Designing an antibody against a sulfurtransferase

A cysteine at the start of a short loop marks this site on a tetrapod sulfurtransferase, with arginine and lysine side chains on the helices nearby. Every complex here is a computer model, and every binding outcome is a prediction rather than a measurement.

Target: EGTQAGGSLKSIKGSWHNFCTAIFKDVTYKELKNLLNSKKIMLIDVRETWEIVEYGKIPGSVNIPLDEVGEALQMHPKDFKEKYNEVKPSKSDSLVFSCLAGVRSKKALDMAMSLGFNSAQHYAGGWKEWATYEFSEKKQEN

Starting antibody Fv: VH: EVKLVESGPELKKPGETVKISCKASGFTFTDSYMNWVKQAPGKGLKWMGWIDVDTGEPTYADDFKGRFAFSLETSASTAYLQINNLKNEDTATYFCARSHLDKLYLDYWGQGTTLTVSS VL: DIVMTQAPATLSVTPGDRVSLSCRASQSVVYFVYWYQQKSHESPRLLLKYAKTPESGIPSRFSGSGSGSDFTLTINSVEPEDVGMYYCQNDVSRPPTFGGGTKLEIK

The two are predicted to dock like this:
């Protein structure tokens, strides 16, 4: 199951559990902005560090490049704090993965779920969508 | 070394079908979108669409919905462009080009396949 | 769809000239613009990504600028080998679209 063609999973209609599971794995721009403002999640940006330095980041995100995600989620909490300057998330914490346009973040999501982070989601729109919306909002304010 | 090698030139008549191949090597094929780009003689580049190599789902630009089909042979790391019911206006060079992961710019290009459609 | 408009259509220059090629988007593409060079009888090659970041192996005389809807490719000192077509592309719209191209030629 699990098409991401929309919020409706008609082939499995009638199961609230399946519907909620599918919806919770892909976060929209507005949902993400609300979640960040309420500080209910850890947003992990899996782009390469040079992408962050050159082009910016979603405010509040922690950069953990895709190739580091597996090790990062398994390392000792002290090491995680030293390396990423954040408290290592527990398996019950709400994690959202993001990248440029959703490909790397989906791989990170799958990895995290295989490691027991079952509440993990991803922001499929990524930095590209975020920057596009934020640029438009900034232009309106001017 | 990333390489995209396209099949050789084609000479066809209107109404026929052509299938152009693009064989990839040097990277994980399923980590890509394979793009197709048309260039008519003396004209610019026109994006035709792509196929998500991981899912097999094609996306076509509006002008290329209908007679054009993208497909894959993943075990052979090969993408295909099929053009049905050929028309004289299909005379062009067709390029395959790679987008890696979600970096959607076209970083590697095939050498191009020249298609001539004439009576 | 986002229309990418390139100007001029043809640019005739003398080696050593500093030249600028324009690319304008019909709506904001932030900085998600890519530049390609196509020499005669060759495949295109990627020059710049994200409006200004050179691809590996691209000579330093190529630079890019702009954000929003107006972008410029600059060649600081044109060399004879730079003759060819230059295309811009955005990938904010789906599908991504190319501009019509600018032909660079030597007088």
């Amino acid at each position: 199951e699990g098409t991401q063609a929309g919020g409706s999973l008609k082939s499995i209609k009638g199961s609230w559990h399946n519907f909620c599971t599918a919806i919770f794995k892909d976060v929209t721009y507005k949902e993400l902005k609300n979640l960040l403002n309420s500080k209910k999640i850890m947003l992990i940006d899996v782009r390469e560090t040079w992408e962050i330095v050159e082009y910016g980041k979603i405010p509040g995100s922690v950069n953990i490049p895709l190739d580091e995600v597996g090790e990062a989620l398994q390392m000792h909490p002290k090491d995680f704090k030293e390396k990423y300057n954040e408290v290592k998330p527990s398996k019950s914490d709400s994690l959202v993965f993001s990248c440029l346009a959703g490909v790397r973040s989906k791989k990170a999501l799958d990895m995290a779920m295989s490691l027991g982070f079952n509440s993990a989601q991803h922001y499929a729109g990524g930095w590209k969508e975020w920057a596009t919306y934020e640029f438009s909002e900034k232009k309106q304010e001017n | 070394e990333v390489k995209l090698v396209e099949s050789g030139p084609e000479l066809k008549k209107p109404g026929e079908t052509v299938k152009i191949s693009c064989k990839a090597s040097g990277f994980t094929f399923t980590d890509s979108y394979m793009n197709w780009v048309k260039q008519a003689p003396g004209k610019g580049l026109k994006w035709m669409g792509w196929i998500d190599v991981d899912t097999g789902e094609p996306t076509y630009a509006d002008d290329f919905k209908g007679r054009f089909a993208f497909s894959l042979e993943t075990s052979a790391s090969t993408a295909y462009l099929q053009i049905n019911n050929l028309k004289n206006e299909d005379t062009a060079t067709y390029f395959c080009a790679r987008s890696h992961l979600d970096k959607l710019y076209l970083d590697y290009w095939g050498q191009g396949t020249t298609l001539t459609v004439s009576s | 769809d986002i229309v990418m408009t390139q100007a001029p259509a043809t640019l005739s220059v003398t080696p050593g000239d500093r030249v600028s090629l324009s690319c304008r988007a019909s709506q904001s593409v932030v900085y998600f613009v890519y530049w390609y060079q196509q020499k005669s009888h060759e495949s295109p090659r990627l020059l710049l990504k994200y409006a200004k970041t050179p691809e590996s192996g691209i000579p330093s005389r190529f630079s890019g600028s702009g954000s929003g809807s107006d972008f410029t490719l600059t060649i600081n000192s044109v060399e004879p080998e730079d003759v060819g077509m230059y295309y811009c592309q955005n990938d904010v719209s789906r599908p991504p679209t190319f501009g019509g191209g600018t032909k660079l030629e030597i007088k």

H: and L: mark the antibody's heavy and light chains, each numbered sequentially; unprefixed residues belong to the target. Each mutant is compared with the parent sequence, the best design so far.

Problem: Say whether H:D31->R/H:L101->E/L:S28->G/L:T53->R raises predicted binding.

Solution: It doesn't; predicted binding is flat, and the parent stays. H:R31 gives up a salt bridge to K107, L:G28 leaves F135, and L:R53 trades a hydrogen bond to Y55 for a glancing touch. H:E101 rests against R104 as the leucine does, and its negative charge may offset those losses.

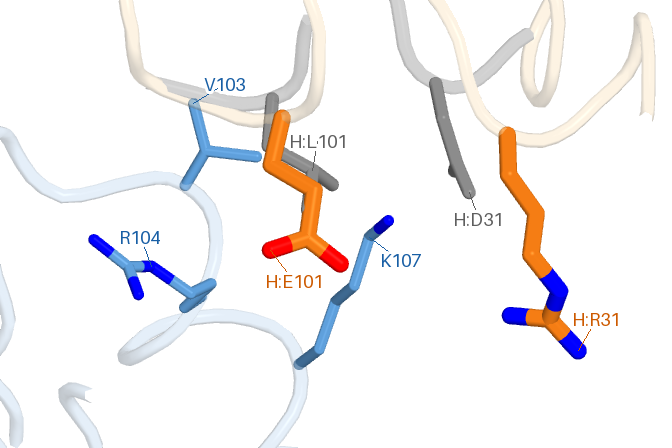
H:L101->E and H:D31->R near V103, R104 and K107, with old side chains gray, new ones orange and target residues blue. These views use one predicted model apiece and draw its polar contacts as dashes; the description keeps to bonds found in a majority of the models.

Problem: How does predicted binding shift, if at all, with H:Y33->M/L:Y50->S?

Solution: It shifts upward, and both swaps enter the parent sequence. H:M33 only grazes V103, where the tyrosine packs, while L:S50 still meets Y55. Elsewhere H:D102 loses L100, but H:K103 settles against R104 and the L:V92 backbone hydrogen-bonds to K128. Smaller side chains may let the loops reseat.

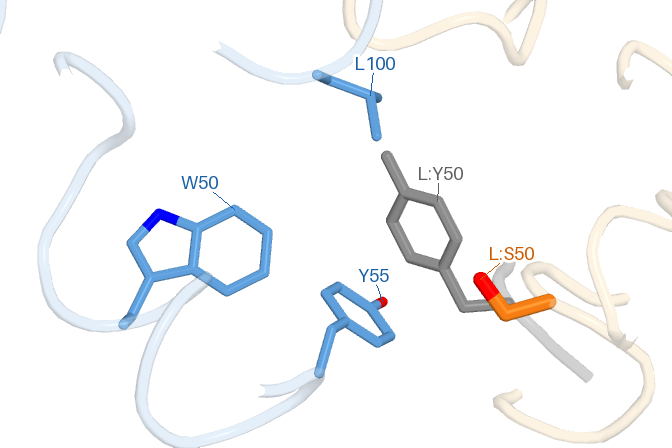
L:Y50->S beside the target's W50, Y55 and L100.

Problem: Verdict on L:S50->Y/L:R94->L?

Solution: Neutral in the prediction, so neither swap is kept. Tyrosine packs against Y55 just as serine does, and L:L94 removes a positive charge near K128. H:D102 regains L100 while L:V92 loses its bond to K128, possibly an even trade.

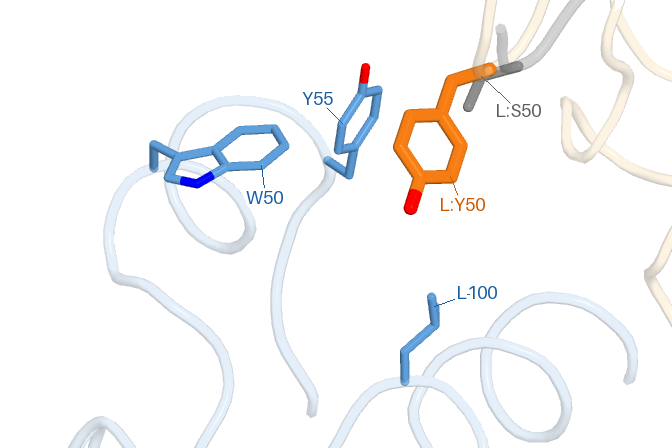
L:S50->Y beside the target's W50, Y55 and L100.

Problem: Is H:H100->E/H:L104->G/L:S50->Y/L:P54->L something I'd regret ordering?

Solution: No, it improves predicted binding, and all four swaps carry forward. In heavy CDR3, H:G104 gives up the leucine's packing on L100, A101 and K128, while H:D102 gains C99 and L100, and H:K103 moves from R104 to L100. Glycine may let this loop fit more closely, though no swap is isolated. L:Y50 stays on Y55, and neither H:100 nor L:54 makes steady contact before or after.

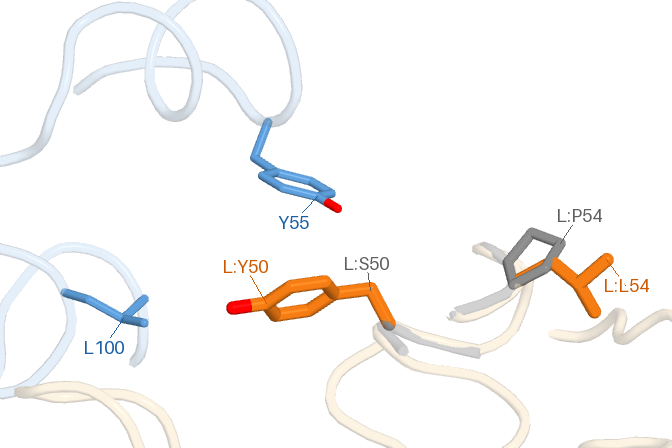
L:S50->Y and L:P54->L, shown with Y55 and L100.

Problem: Assess whether L:Y31->L/L:F32->D damages predicted binding.

Solution: It does, severely, leaving no reliable model of the complex, and the parent stands. In the parent's light CDR1, L:Y31 packs against Y55 and hydrogen-bonds to W127, while L:F32 lies on K128 and A131. Leucine cannot make that bond and aspartate offers little nonpolar surface, so either could contribute.

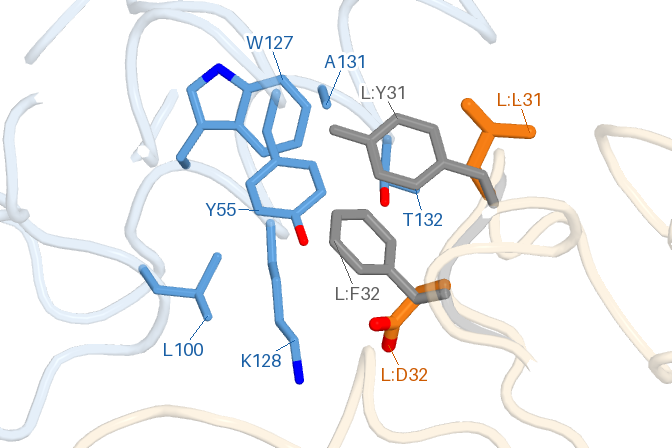
L:F32->D and L:Y31->L near Y55, W127, K128 and A131.

Problem: Say whether H:W50->D/L:V92->W raises predicted binding.

Solution: It doesn't; it lowers it, and the mutant is dropped. L:W92 packs and hydrogen-bonds with T132, which valine only brushes. But H:D50 loses the tryptophan's hold on V103, and L:D91 stops packing against K128. Uncovering the hydrophobic V103 may cost more than the new contacts return.

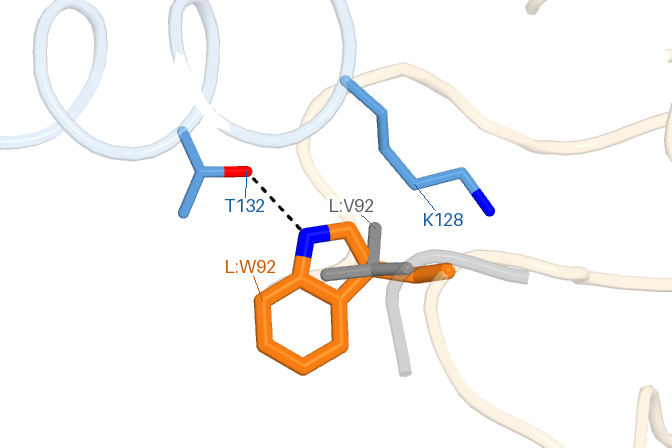
L:V92->W beside K128 and T132.

Problem: Can you tell me how predicted binding shifts with H:D102->N/L:V30->M/L:Y50->F/L:T53->R?

Solution: It shifts far downward, with no dependable pose, so nothing is kept. The parent's H:D102 nestles into the C99 loop, hydrogen-bonds to the backbone from L100 to V103 and pairs with R104. Asparagine has the shape but lacks the charge, making it a likely culprit. The other swaps could also matter, since they alter contacts with T132, F135 and Y55.

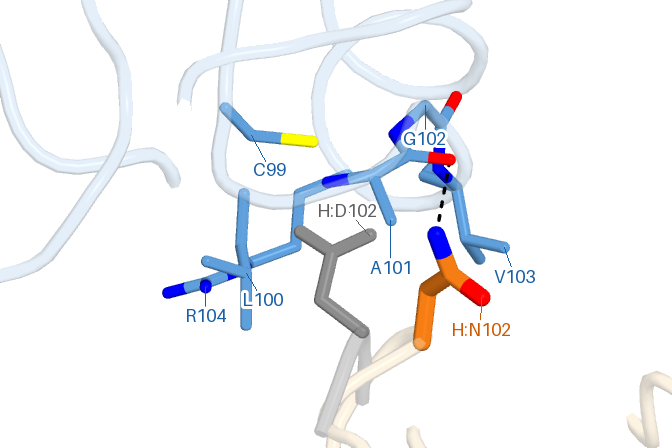
H:D102->N at the stretch from C99 to R104.

Problem: Verdict on H:K103->E/L:S28->N?

Solution: Beneficial in the prediction, and this becomes the parent. H:E103 keeps the packing on L100 and removes a positive charge beside R104, though it sits near the similarly negative E51. L:N28 hydrogen-bonds to the T132 backbone and packs against F135, which serine hardly reaches. Either change could explain the gain.

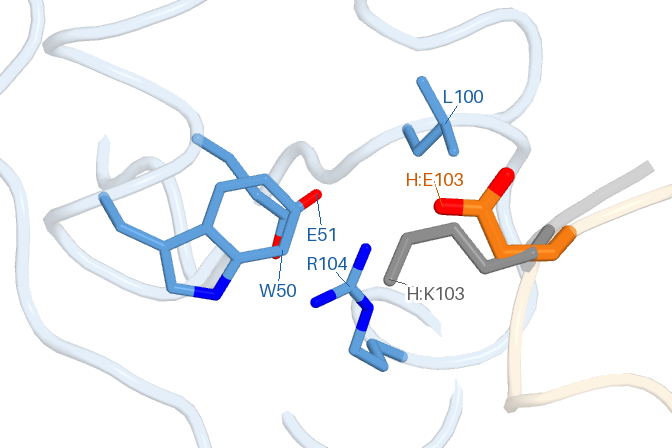
H:K103->E among the target's W50, E51, L100 and R104.

Problem: Would I regret ordering H:D54->R/L:D91->G?

Solution: Probably; predicted binding gets much worse, and the parent is retained. H:R54 replaces a salt bridge to K107 with a like charge. L:G91 hydrogen-bonds to K128 through its backbone but loses the aspartate's salt bridge and packing. H:W50 also slips off V103. These lysines appear to favor acidic partners.

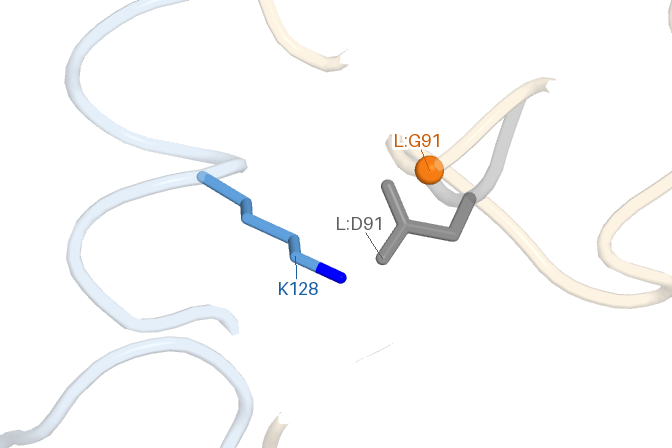
L:D91->G beside K128.

Problem: Assess whether H:E103->D/L:Y31->R damages predicted binding.

Solution: It doesn't; predicted binding is stable, and the parent stays. The shorter H:D103 only skims L100 and K128, and no longer crowds E51. L:R31 loses both Y55 and W127, while L:R94 gains a bond to the A101 backbone. The tyrosine therefore seems replaceable, which suggests that the earlier L:Y31->L/L:F32->D result owes something to the phenylalanine swap.

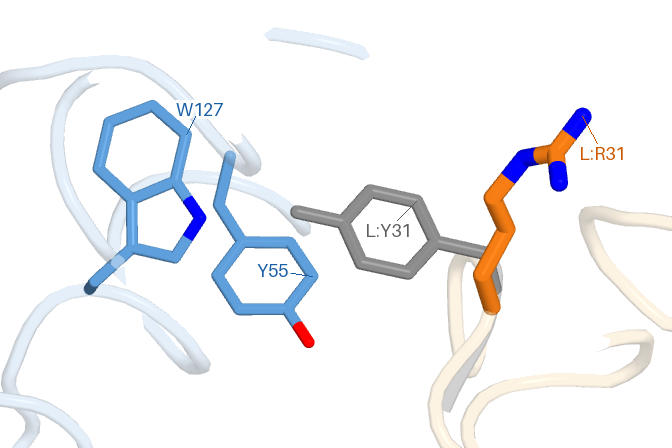
L:Y31->R near Y55 and W127.

Problem: Say whether H:E103->R/H:G104->D/L:N28->R/L:R94->K raises predicted binding.

Solution: It doesn't; it lowers it sharply, and the mutant is discarded. H:R103 gains a salt bridge to E51 and H:D104 one to K128, but the new arginines face like charges: H:R103 near R104, and L:R28 near K139. The bond from L:N28 to T132 disappears, H:L101 leaves R104, and L:K94 loses a faint touch on A101. Repulsion and poorer fit may outweigh the new pairs.

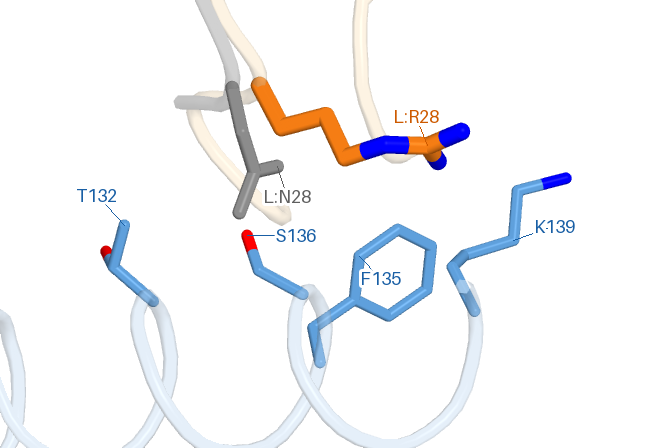
L:N28->R near T132, F135, S136 and K139.

Problem: How does predicted binding shift, if at all, with L:R94->L/L:P96->A?

Solution: It shifts upward, and both light CDR3 swaps join the parent. L:R94 only grazes A101, L:P96 has no steady contact, and neither replacement holds the target. L:N28 even loses its packing on F135, so the contacts do not explain the gain. An effect on loop shape or overall charge is possible.

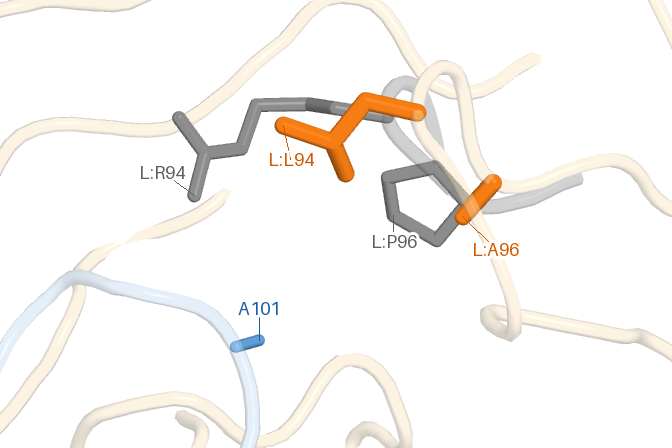
L:R94->L and L:P96->A, shown with A101.

Problem: Verdict on H:D102->M/L:F32->W?

Solution: Strongly detrimental in the prediction, with no convincing complex, so the parent remains. Methionine cannot reproduce the aspartate's hydrogen bonds to the backbone from A101 to R104, or its salt bridge with R104. The larger tryptophan may also fit poorly where L:F32 rests on K128.

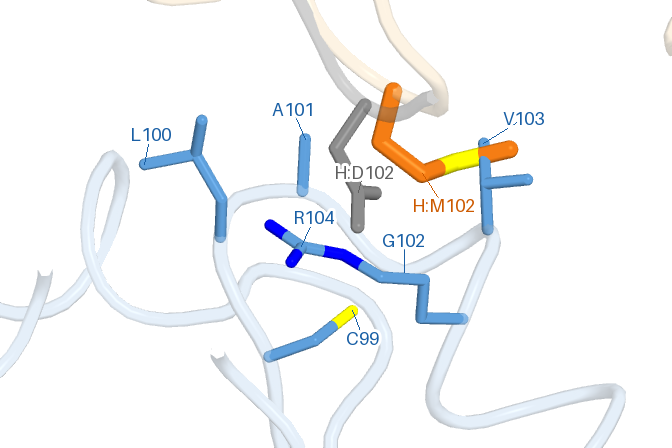
H:D102->M at C99 through R104, with the mutant laid onto the parent's pose.

Problem: Is H:D52->N/H:E103->Q/L:N28->S/L:V92->F something I'd regret ordering?

Solution: Probably; predicted binding gets far worse, and it is set aside. H:N52 loses a salt bridge to K107, and L:S28 loses the bond to T132. H:Q103 now hydrogen-bonds to E51 and L:F92 packs on T132, but the pose moves, pulling H:M33 and H:W50 off V103 and H:L101 off R104. Removing two acids may weaken the hold on this basic patch.

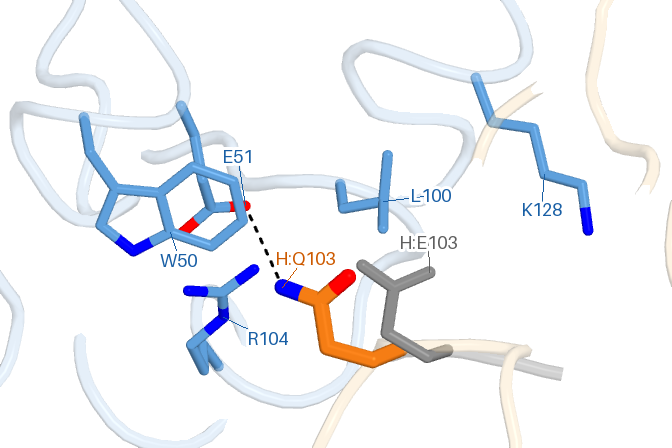
H:E103->Q among the target's W50, E51, L100, R104 and K128.

Problem: Assess whether H:M33->L/H:E100->H/H:E103->I/L:N28->S damages predicted binding.

Solution: It does; predicted binding suffers badly, and the parent holds. H:L33 still packs on V103 and H:100 still makes no steady contact, but H:I103 merely brushes L100 and its neighbors, and L:S28 lets go of T132. H:W50 loses V103, and H:D102 loses L100 and its bond to the R104 backbone. Heavy CDR3, stripped of two acids, appears less well seated.

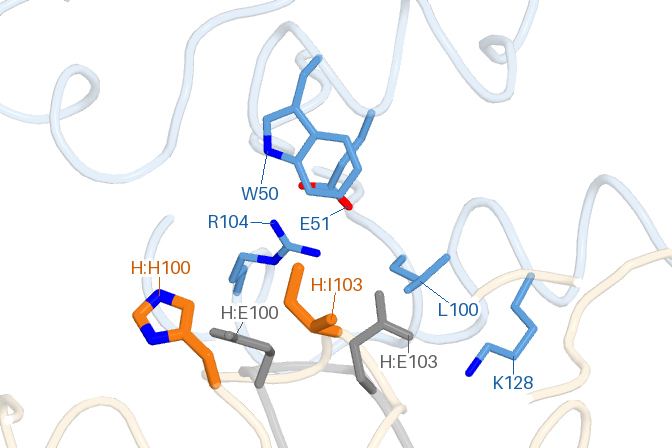
H:E103->I and H:E100->H near the target's E51, L100, R104 and K128.

Problem: Say whether H:D102->L/L:D91->K raises predicted binding.

Solution: It doesn't; it lowers it drastically, no credible pose emerges, and neither swap is kept. Leucine puts a nonpolar side chain where aspartate binds the loop backbone and R104. Lysine puts a positive charge where L:D91 pairs with K128. Both changes plausibly contribute.

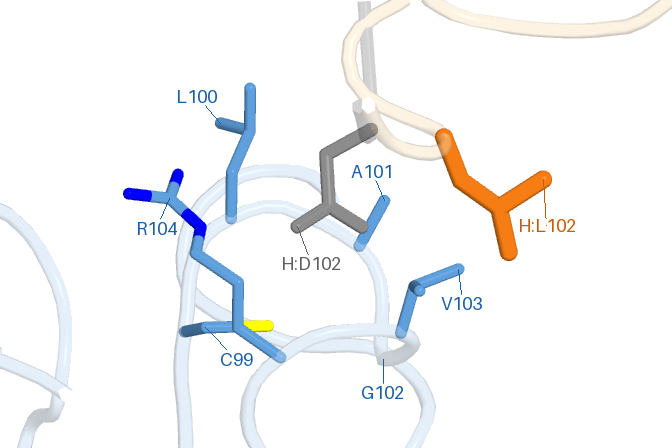
H:D102->L at the stretch from C99 to R104.

The best design overall is the parent left by L:R94->L/L:P96->A. It has a confidently modeled interface and is predicted to bind far better than the start, from which it differs by H:Y33->M/H:H100->E/H:K103->E/H:L104->G/L:S28->N/L:P54->L/L:R94->L/L:P96->A.

Final sequence: VH: EVKLVESGPELKKPGETVKISCKASGFTFTDSMMNWVKQAPGKGLKWMGWIDVDTGEPTYADDFKGRFAFSLETSASTAYLQINNLKNEDTATYFCARSELDEGYLDYWGQGTTLTVSS VL: DIVMTQAPATLSVTPGDRVSLSCRASQNVVYFVYWYQQKSHESPRLLLKYAKTLESGIPSRFSGSGSGSDFTLTINSVEPEDVGMYYCQNDVSLPATFGGGTKLEIK

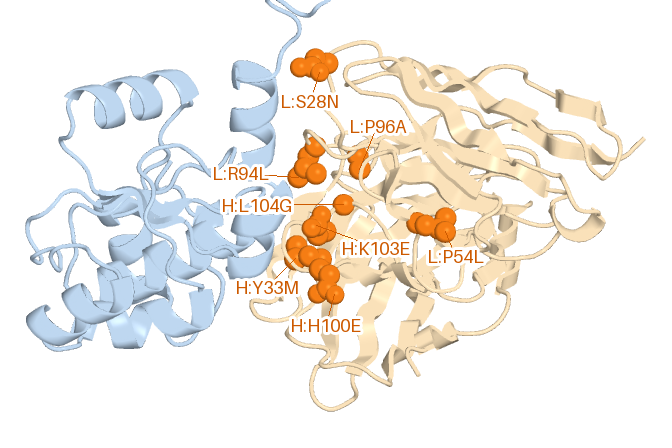
The whole final complex, with the target pale blue, the binder pale orange and side chains that differ from the start as orange spheres.

The predictions favor an aspartate at H:102, reaching into the C99 loop and pairing with R104; every mutant replacing it loses a reliable pose. They also favor acids at H:52 and H:54 for K107 and at L:91 for K128. Around these, H:M33, H:W50 and H:L101 cover V103, L:F32 lies on K128, L:V30 meets A131, T132 and F135, and tyrosines at L:31 and L:50 pack on Y55, though these two tolerate some change.

An acid at H:103 and asparagine at L:28 are favored together, and every mutant that abandons one abandons both. Since swaps always come in groups, individual roles remain inferences. The models argue against neutralizing the central acids, uncovering V103 or adding positive charge beside R104, K107 and K128.